The target was a carboxymuconolactone decarboxylase-like domain-containing protein from Bacillota.

Target sequence: MSYIDERKENGEMNKELVKSAPEIMKAFGDLHAEYTKESATTLVEKEMVALGISITIKCIPCMLAHITSFKKAGGTREQLVDVIKTCILMNGGPGTAYGAKALKMYDELD

Starting nanobody (numbered sequentially along the chain): EVQLVESGGGLVQPGGSLRLSCAASGSIFSINWMAWYRQAPGKGRELVAGISSDGSTDYADSVKGRFTISRDNAKNTLYLQMNSLRPEDTAVYYCAFLDEKTDYIFDRLYWGQGTLVTVSS

Backbone model:
Amino acid sequence: MSYIDERKENGEMNKELVKSAPEIMKAFGDLHAEYTKESATTLVEKEMVALGISITIKCIPCMLAHITSFKKAGGTREQLVDVIKTCILMNGGPGTAYGAKALKMYDELD
Amino acid sequence: EVQLVESGGGLVQPGGSLRLSCAASGSIFSINWMAWYRQAPGKGRELVAGISSDGSTDYADSVKGRFTISRDNAKNTLYLQMNSLRPEDTAVYYCAFLDEKTDYIFDRLYWGQGTLVTVSS
């Protein structure tokens, strides 16, 4: 199953969660909207931090979402590689394993 | 910012009918799903009916056959026809629009401010 297909499947599962728990999921969406507002960091910089966290906690759905947002914001493959270097420094082997997945997501996702 | 405004609530006798409307304004990306929820005093919001952009619908068992959801995609307007109303239908009714984005985790759910429906004998 491609990462494109996995992202779509995650979206369908998330939609069912929204329908079932609408109040908390609205609050979560609003939190994210606040996160994307203009601030001291650009959206690309924010997504680089989010990717470092997502790789570190080994959250594949988070990585799929944040790679998508990162690319849409204009994030480059070279910037992602630099995020992965930090993950390797801080996490070792898991940084390589999940960093490699993030790089594949970047190359595969639109 | 998206704003939703409900209308059509009121006081009605058991067996009566009401038609709720919900209109959206503001910057919308892609609304895939619209729904009505209701909240009785002391309870959480429960799904009453939902409708997807392809027209497929979902109803709570308690309202099947009595309520009909519909949408006007051109105007981003949602409707709920409520027939054969019962006292247990008494609640604040909220419309909800899900603005779906390609990241799939951070979709935006918007709520209206609610319209009160009271069914009283």
């Amino acid at each position: 199953m491609s990462y494109i297909d996995e992202r779509k499947e995650n979206g369908e599962m998330n939609k069912e969660l929204v329908k079932s728990a609408p109040e908390i999921m609205k609050a979560f969406g609003d939190l994210h909207a606040e996160y994307t507002k203009e601030s001291a960091t650009t959206l690309v910089e924010k997504e680089m931090v989010a990717l470092g966290i997502s790789i570190t906690i080994k959250c594949i759905p988070c990585m799929l979402a944040h790679i998508t947002s990162f690319k849409k914001a204009g994030g480059t493959r070279e910037q992602l590689v630099d995020v992965i270097k930090t993950c390797i420094l801080m996490n070792g082997g898991p940084g390589t394993a999940y960093g490699a997945k993030a790089l594949k997501m970047y190359d595969e996702l639109d | 910012e998206v704003q939703l405004v409900e209308s059509g609530g009121g006081l009605v006798q058991p067996g009566g009918s009401l038609r709720l409307s919900c209109a959206a304004s503001g910057s919308i990306f892609s609304i895939n799903w619209m729904a009505w929820y209701r909240q009785a005093p002391g309870k959480g919001r429960e799904l009453v009916a939902g409708i997807s952009s392809d027209g497929s619908t979902d109803y709570a068992d308690s309202v099947k056959g009595r309520f009909t959801i519909s949408r006007d995609n051109a105007k981003n307007t949602l409707y709920l026809q409520m027939n054969s109303l019962r006292p247990e239908d008494t609640a604040v009714y909220y419309c909800a629009f899900l603005d779906e984005k390609t990241d799939y985790i951070f979709d935006r759910l918007y709520w209206g401010q609610g319209t009160l429906v009271t069914v009283s004998s």

Every verdict on binding came from a predicted interface, with structures and rankings alike computed rather than measured.

## Variant 1

L98I+D103E+L109F, all in the binder's CDR3, ranked worse than the starting sequence. Originally L98 lay against target K15, D103 made only glancing contacts, and L109 rested on target V18, P22 and K26. The variant could not be placed reliably on the target, so its contacts offered no explanation and no single edit could be blamed.

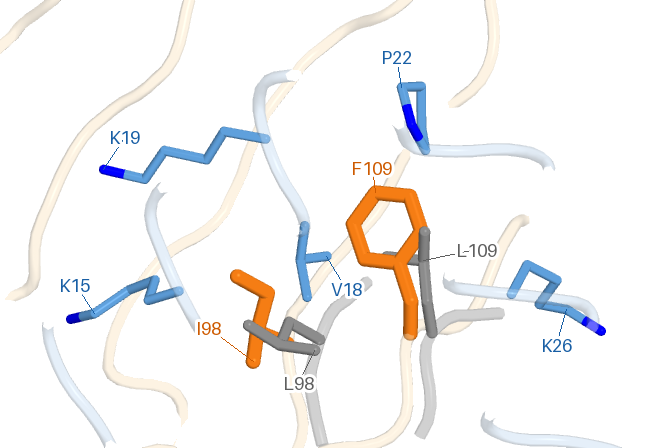
L109F and L98I near target K15, V18, K19, P22 and K26, with old side chains gray, new ones orange and target residues blue. These views use one predicted model apiece and draw its polar contacts as dashes; the discussion ignores those that don't recur across predictions.

## Variant 2

L98I+T102W+I105A ranked about level with the starting sequence. Within CDR3, residue 98 shifted from target K15 to V18, and W102 leaned on target K72 where threonine had formed a hydrogen bond. A105 gave up isoleucine's contacts with target P61 and A65 but made a backbone hydrogen bond to N14. Gains and losses may have cancelled, and none of the edits was kept.

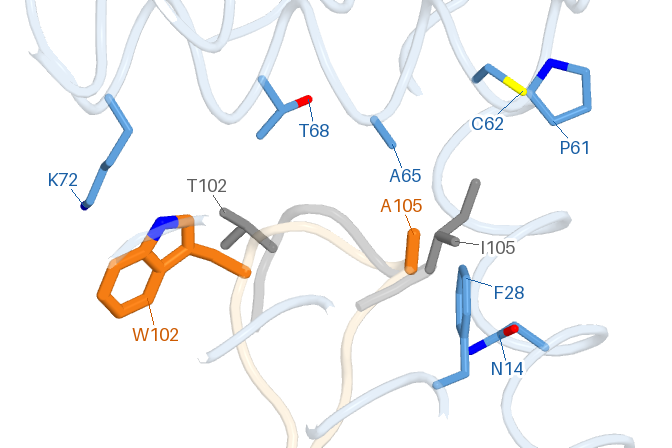
I105A and T102W with target N14, P61, A65 and K72.

## Variant 3

I105L ranked far better and became the parent sequence. Isoleucine had touched target P61 and A65, whereas leucine reached N14 and A65, and binder E100 gained close contact with target K15. The two side chains are equal in size, but leucine branches one carbon farther from the backbone. That shape probably fitted better between the target's helices.

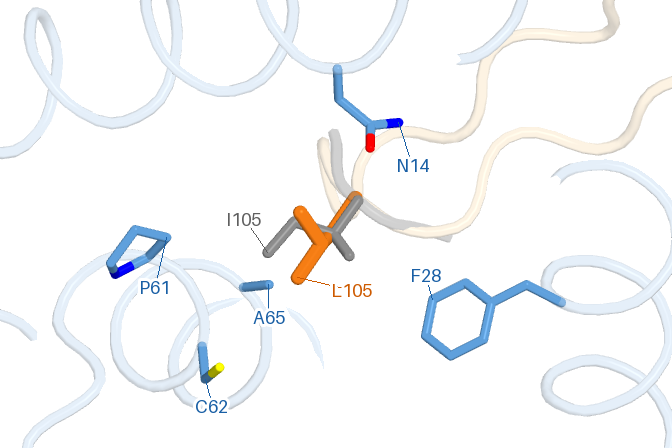
I105L among target N14, F28, P61, C62 and A65.

## Variant 4

With D107N, the design ranked worse than the parent sequence. This CDR3 aspartate had only grazed target G29, and the neutral asparagine formed a hydrogen bond to target N14. However, binder R108 lost contact with target A33, and binder L109 with target K26. The new bond may have come at the cost of the neighboring residues' fit.

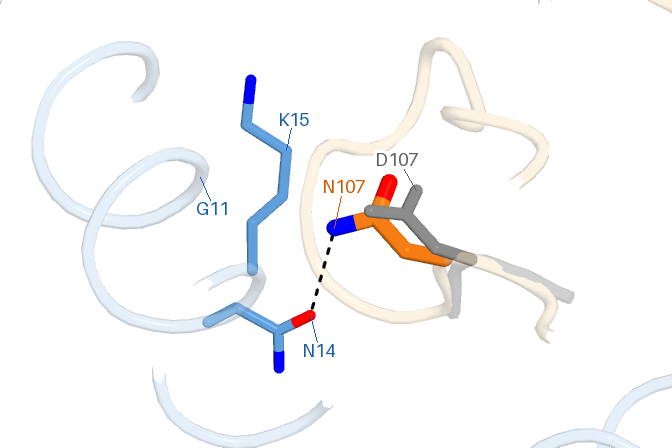
D107N beside target G11, N14 and K15.

## Variant 5

L109D ranked far worse than the parent sequence. Leucine had covered a patch formed by target V18, P22 and K26, and with aspartate the prediction gave no dependable binding arrangement. A short, charged side chain was probably a poor partner for this largely nonpolar surface, despite the nearby lysine.

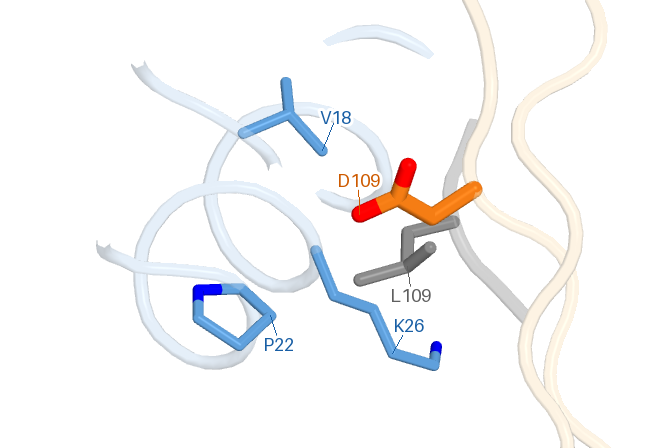
L109D with target V18, P22 and K26.

## Variant 6

L109F on its own also ranked far worse than the parent sequence. Leucine's contacts with target V18, P22 and K26 again gave way to an uncertain placement. Phenylalanine is hydrophobic too, so the likely difficulty was fitting a larger, rigid ring into the space leucine had occupied.

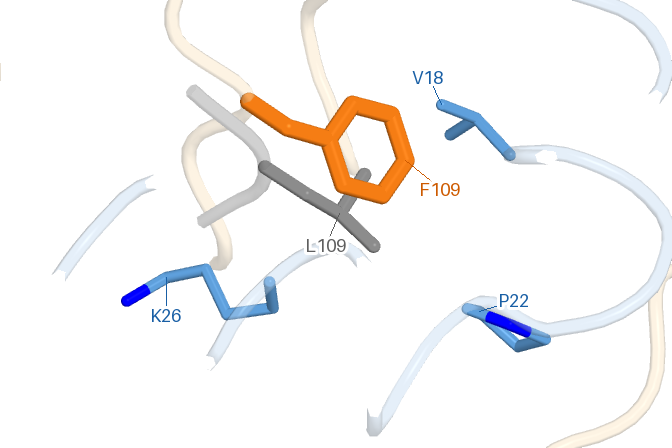
L109F with target V18, P22 and K26.

## Variant 7

The edit L109V ranked worse than the parent sequence. The shorter valine only brushed target V18 and K26 and no longer reached P22. Elsewhere, binder N32 met target K15, binder R45 exchanged a backbone hydrogen bond with target E23 for a salt bridge, and binder R108 left target A33. Together, these edits at position 109 suggested a need for leucine's length and shape as well as its nonpolar character.

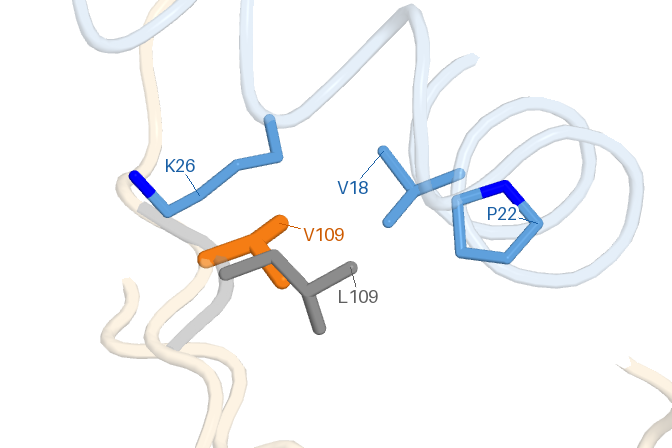
L109V with target V18, P22 and K26.

## Variant 8

R108K ranked far worse than the parent sequence. The CDR3 arginine had lain along target G29, D30 and A33 while forming a salt bridge with D30. Lysine kept the bridge but lost the packing, and its positive charge sat close to target K26. Charge alone thus seemed insufficient, and arginine's longer reach and flat guanidinium group probably suited this helix surface better.

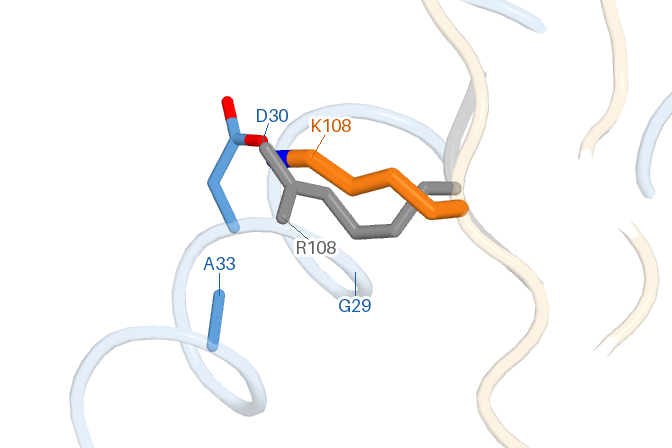
R108K alongside target G29, D30 and A33.

## Variant 9

The triple edit D107Y+R108Y+L109Y ranked far worse than the parent sequence. It removed the arginine that paired with target D30 and the leucine that covered target V18, P22 and K26, and no trustworthy complex emerged. Three adjacent rings may have crowded the loop, although each of these positions had already proved sensitive to single edits.

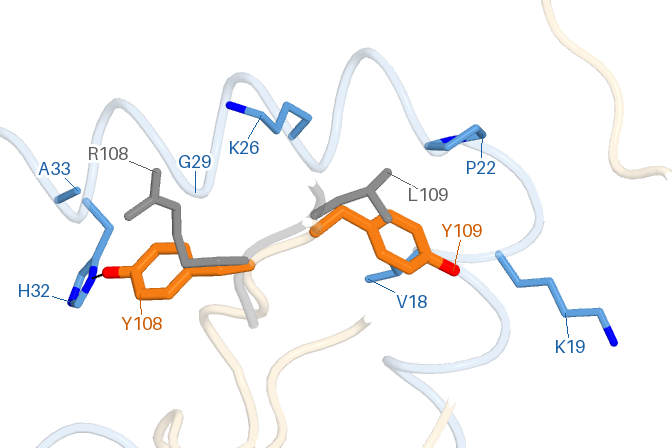
R108Y and L109Y near target V18, P22, K26, G29 and A33.

## Variant 10

Tested alone, T102W ranked worse than the parent sequence. There, threonine only skimmed target T68 and K72, whereas tryptophan pressed against S69 and K72. The added contact did not explain the decline, though a bulky nonpolar ring may have been poorly suited to these polar neighbors.

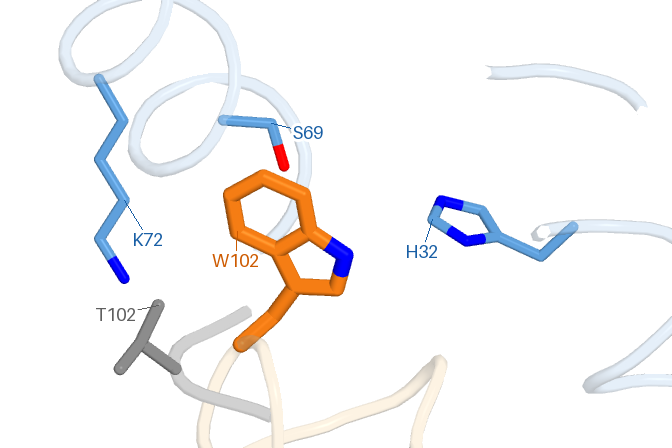
T102W near target H32, S69 and K72.

## Variant 11

L105W ranked worse than the parent sequence. Tryptophan retained leucine's contacts with target N14 and A65, extended to N10 and P61, and added a backbone hydrogen bond to N14. The contacts alone would have suggested an improvement. Possibly the large ring fitted less comfortably between the helices than leucine did.

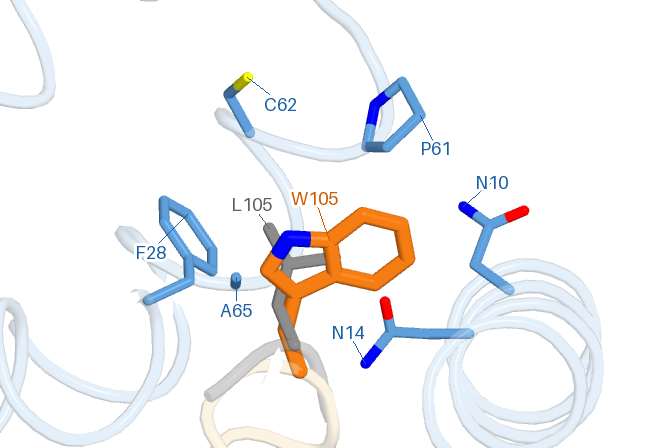
L105W among target N10, N14, P61, C62 and A65.

## Variant 12

With Y104E, the design ranked far worse than the parent sequence. The CDR3 tyrosine had rested on target R7 and G11, but glutamate merely grazed N14 and formed no salt bridge with R7. Binder R45 also traded its backbone hydrogen bond to target E23 for a salt bridge. One plausible cost was holding an unpaired charge close to the target surface.

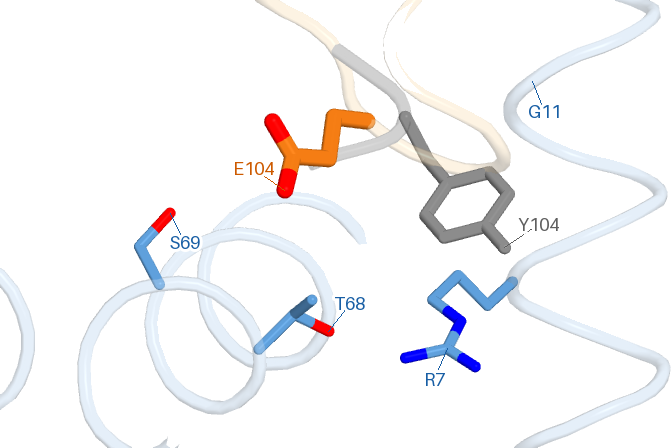
Y104E with target R7, G11, T68 and S69.

## Variant 13

T102G+D103S+L105W ranked worse than the parent sequence. Binder residues 102 and 103 touched the target only lightly before and after the edits. W105 added target P61 to leucine's contacts with N14 and A65, and binder L98 gained target V18. The result resembled that of L105W alone, so the smaller neighbors apparently did not offset the tryptophan.

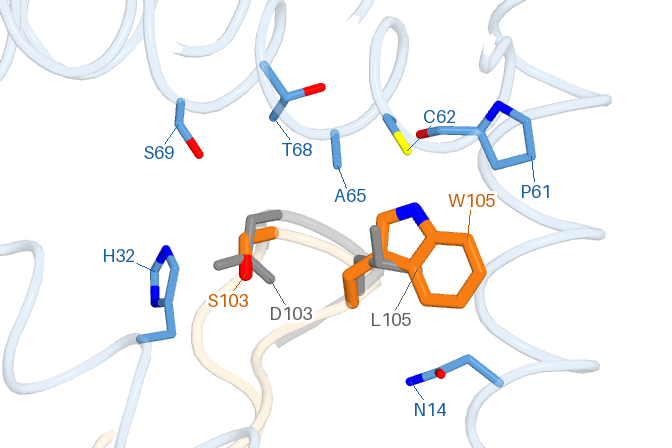
L105W and D103S near target N14, H32, P61, A65, T68 and S69.

## Variant 14

I31E+D58E+F106Y ranked better, and all three edits entered the parent sequence. Residue 31 in CDR1 made no lasting target contact in either form. In CDR2, the longer E58 reached target K19 and formed a salt bridge that aspartate had not, although it also approached the like-charged target E16.

In CDR3, Y106 kept phenylalanine's contacts with target F28, H32 and H66 and added a hydrogen bond to H66, as its hydroxyl group would allow. Either new polar interaction could have helped, but the edits were not tested separately.

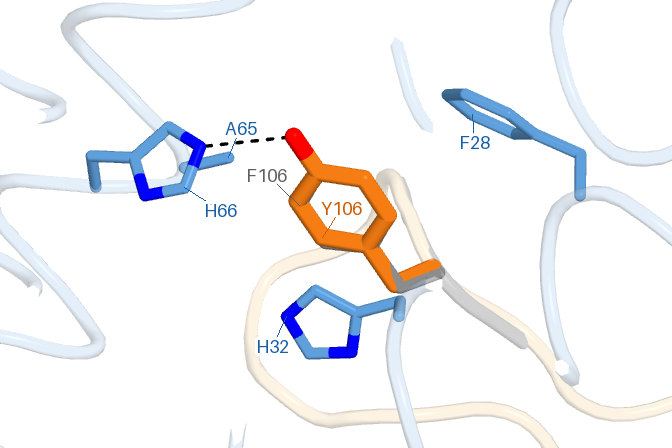
F106Y among target F28, H32, A65 and H66.

## Variant 15

Y104G ranked better than the parent sequence and was carried forward. Tyrosine had lain against target R7, K8 and G11, while glycine made only faint contacts with that helix. Binder T102 gained a backbone hydrogen bond to target R7, and framework L47 reached target K19. Framework Y37 moved its hydrogen bond from the backbone of target K19 to that of V18, while binder E100 and R108 lost some packing.

Glycine's small size and flexibility may have let the loop settle differently. Since the ring was dispensable here, the earlier result with Y104E probably reflected what glutamate introduced more than the loss of tyrosine.

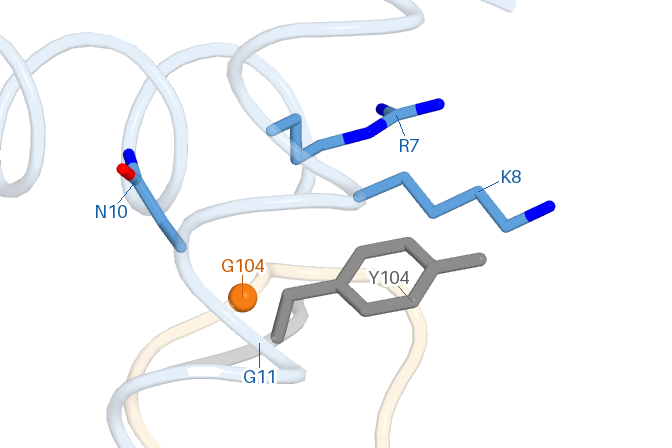
Y104G beside target R7, K8, N10 and G11.

## Variant 16

T102A left the ranking essentially unchanged, and the parent sequence was retained. Alanine preserved the hydrogen bond to target R7, which came from the binder's backbone and so needed no threonine hydroxyl. Elsewhere, binder Y37 returned to the backbone of target K19, and binder L47 lost that lysine. Binder E100 regained packing with target K15 but neared the like-charged E12.

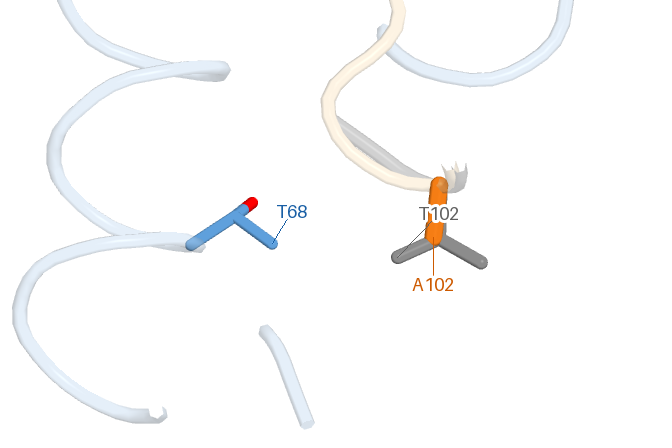
T102A near target T68.

## Variant 17

D103S ranked about the same as the parent sequence and was not adopted. Serine touched target A65 and T68 just as aspartate had, suggesting that the negative charge mattered little. Binder L105 lost contact with target C62, and binder Y106 with target A65, without an evident penalty.

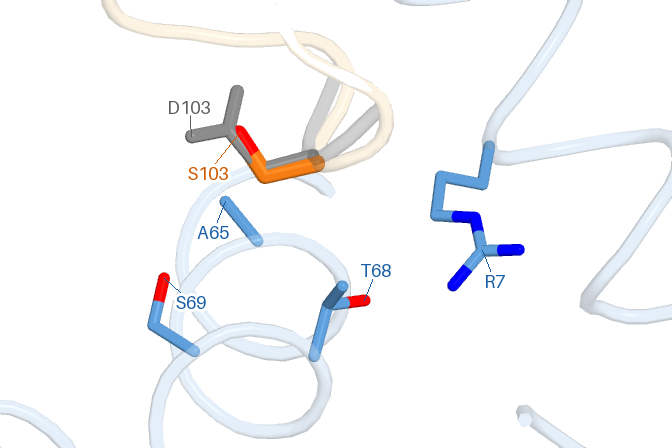
D103S with target R7, A65, T68 and S69.

## The final design

Variant 15 was the best overall. It carried I31E+D58E+Y104G+I105L+F106Y, ranked far better than the starting sequence, and had a confidently predicted interface.

Final sequence: EVQLVESGGGLVQPGGSLRLSCAASGSIFSENWMAWYRQAPGKGRELVAGISSDGSTEYADSVKGRFTISRDNAKNTLYLQMNSLRPEDTAVYYCAFLDEKTDGLYDRLYWGQGTLVTVSS

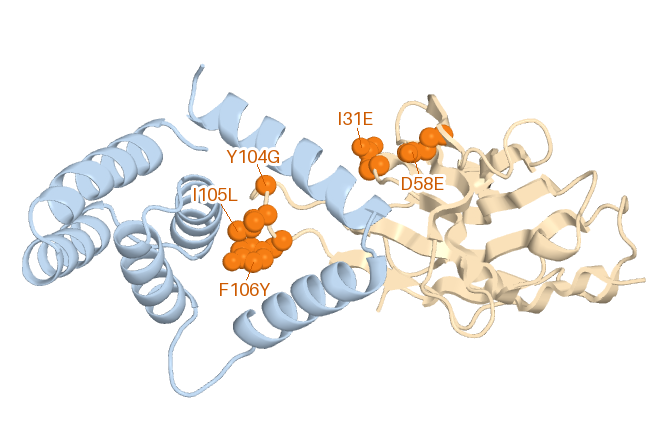
The final complex, with the target pale blue, the binder pale orange and side chains that differ from the start shown as orange spheres.

## What the predictions favored

CDR3 carried much of the modelled interface with the target's helices. The predictions favored leucine at binder position 105, against target C62 and A65, and at 109, against target V18, P22 and K26. They favored arginine at 108, pairing with target D30 while touching A33. An aromatic ring occupied position 106 among target F28, H32 and H66, and tyrosine there belonged to an improved combination, as did E58 paired with target K19.

Binder W33, Y37, R45, L47, L98, E100 and W111 completed the contact with the target from K15 to K26, although none was tested alone. Glycine was preferred at 104 and aspartate over asparagine at 107, while 102 and 103 tolerated small replacements.

The predictions argued against tryptophan at 102 or 105, glutamate at 104, lysine at 108, and charged, aromatic or shorter side chains at 109. On this target, side chains of the right shape counted for more than added bulk or extra contacts.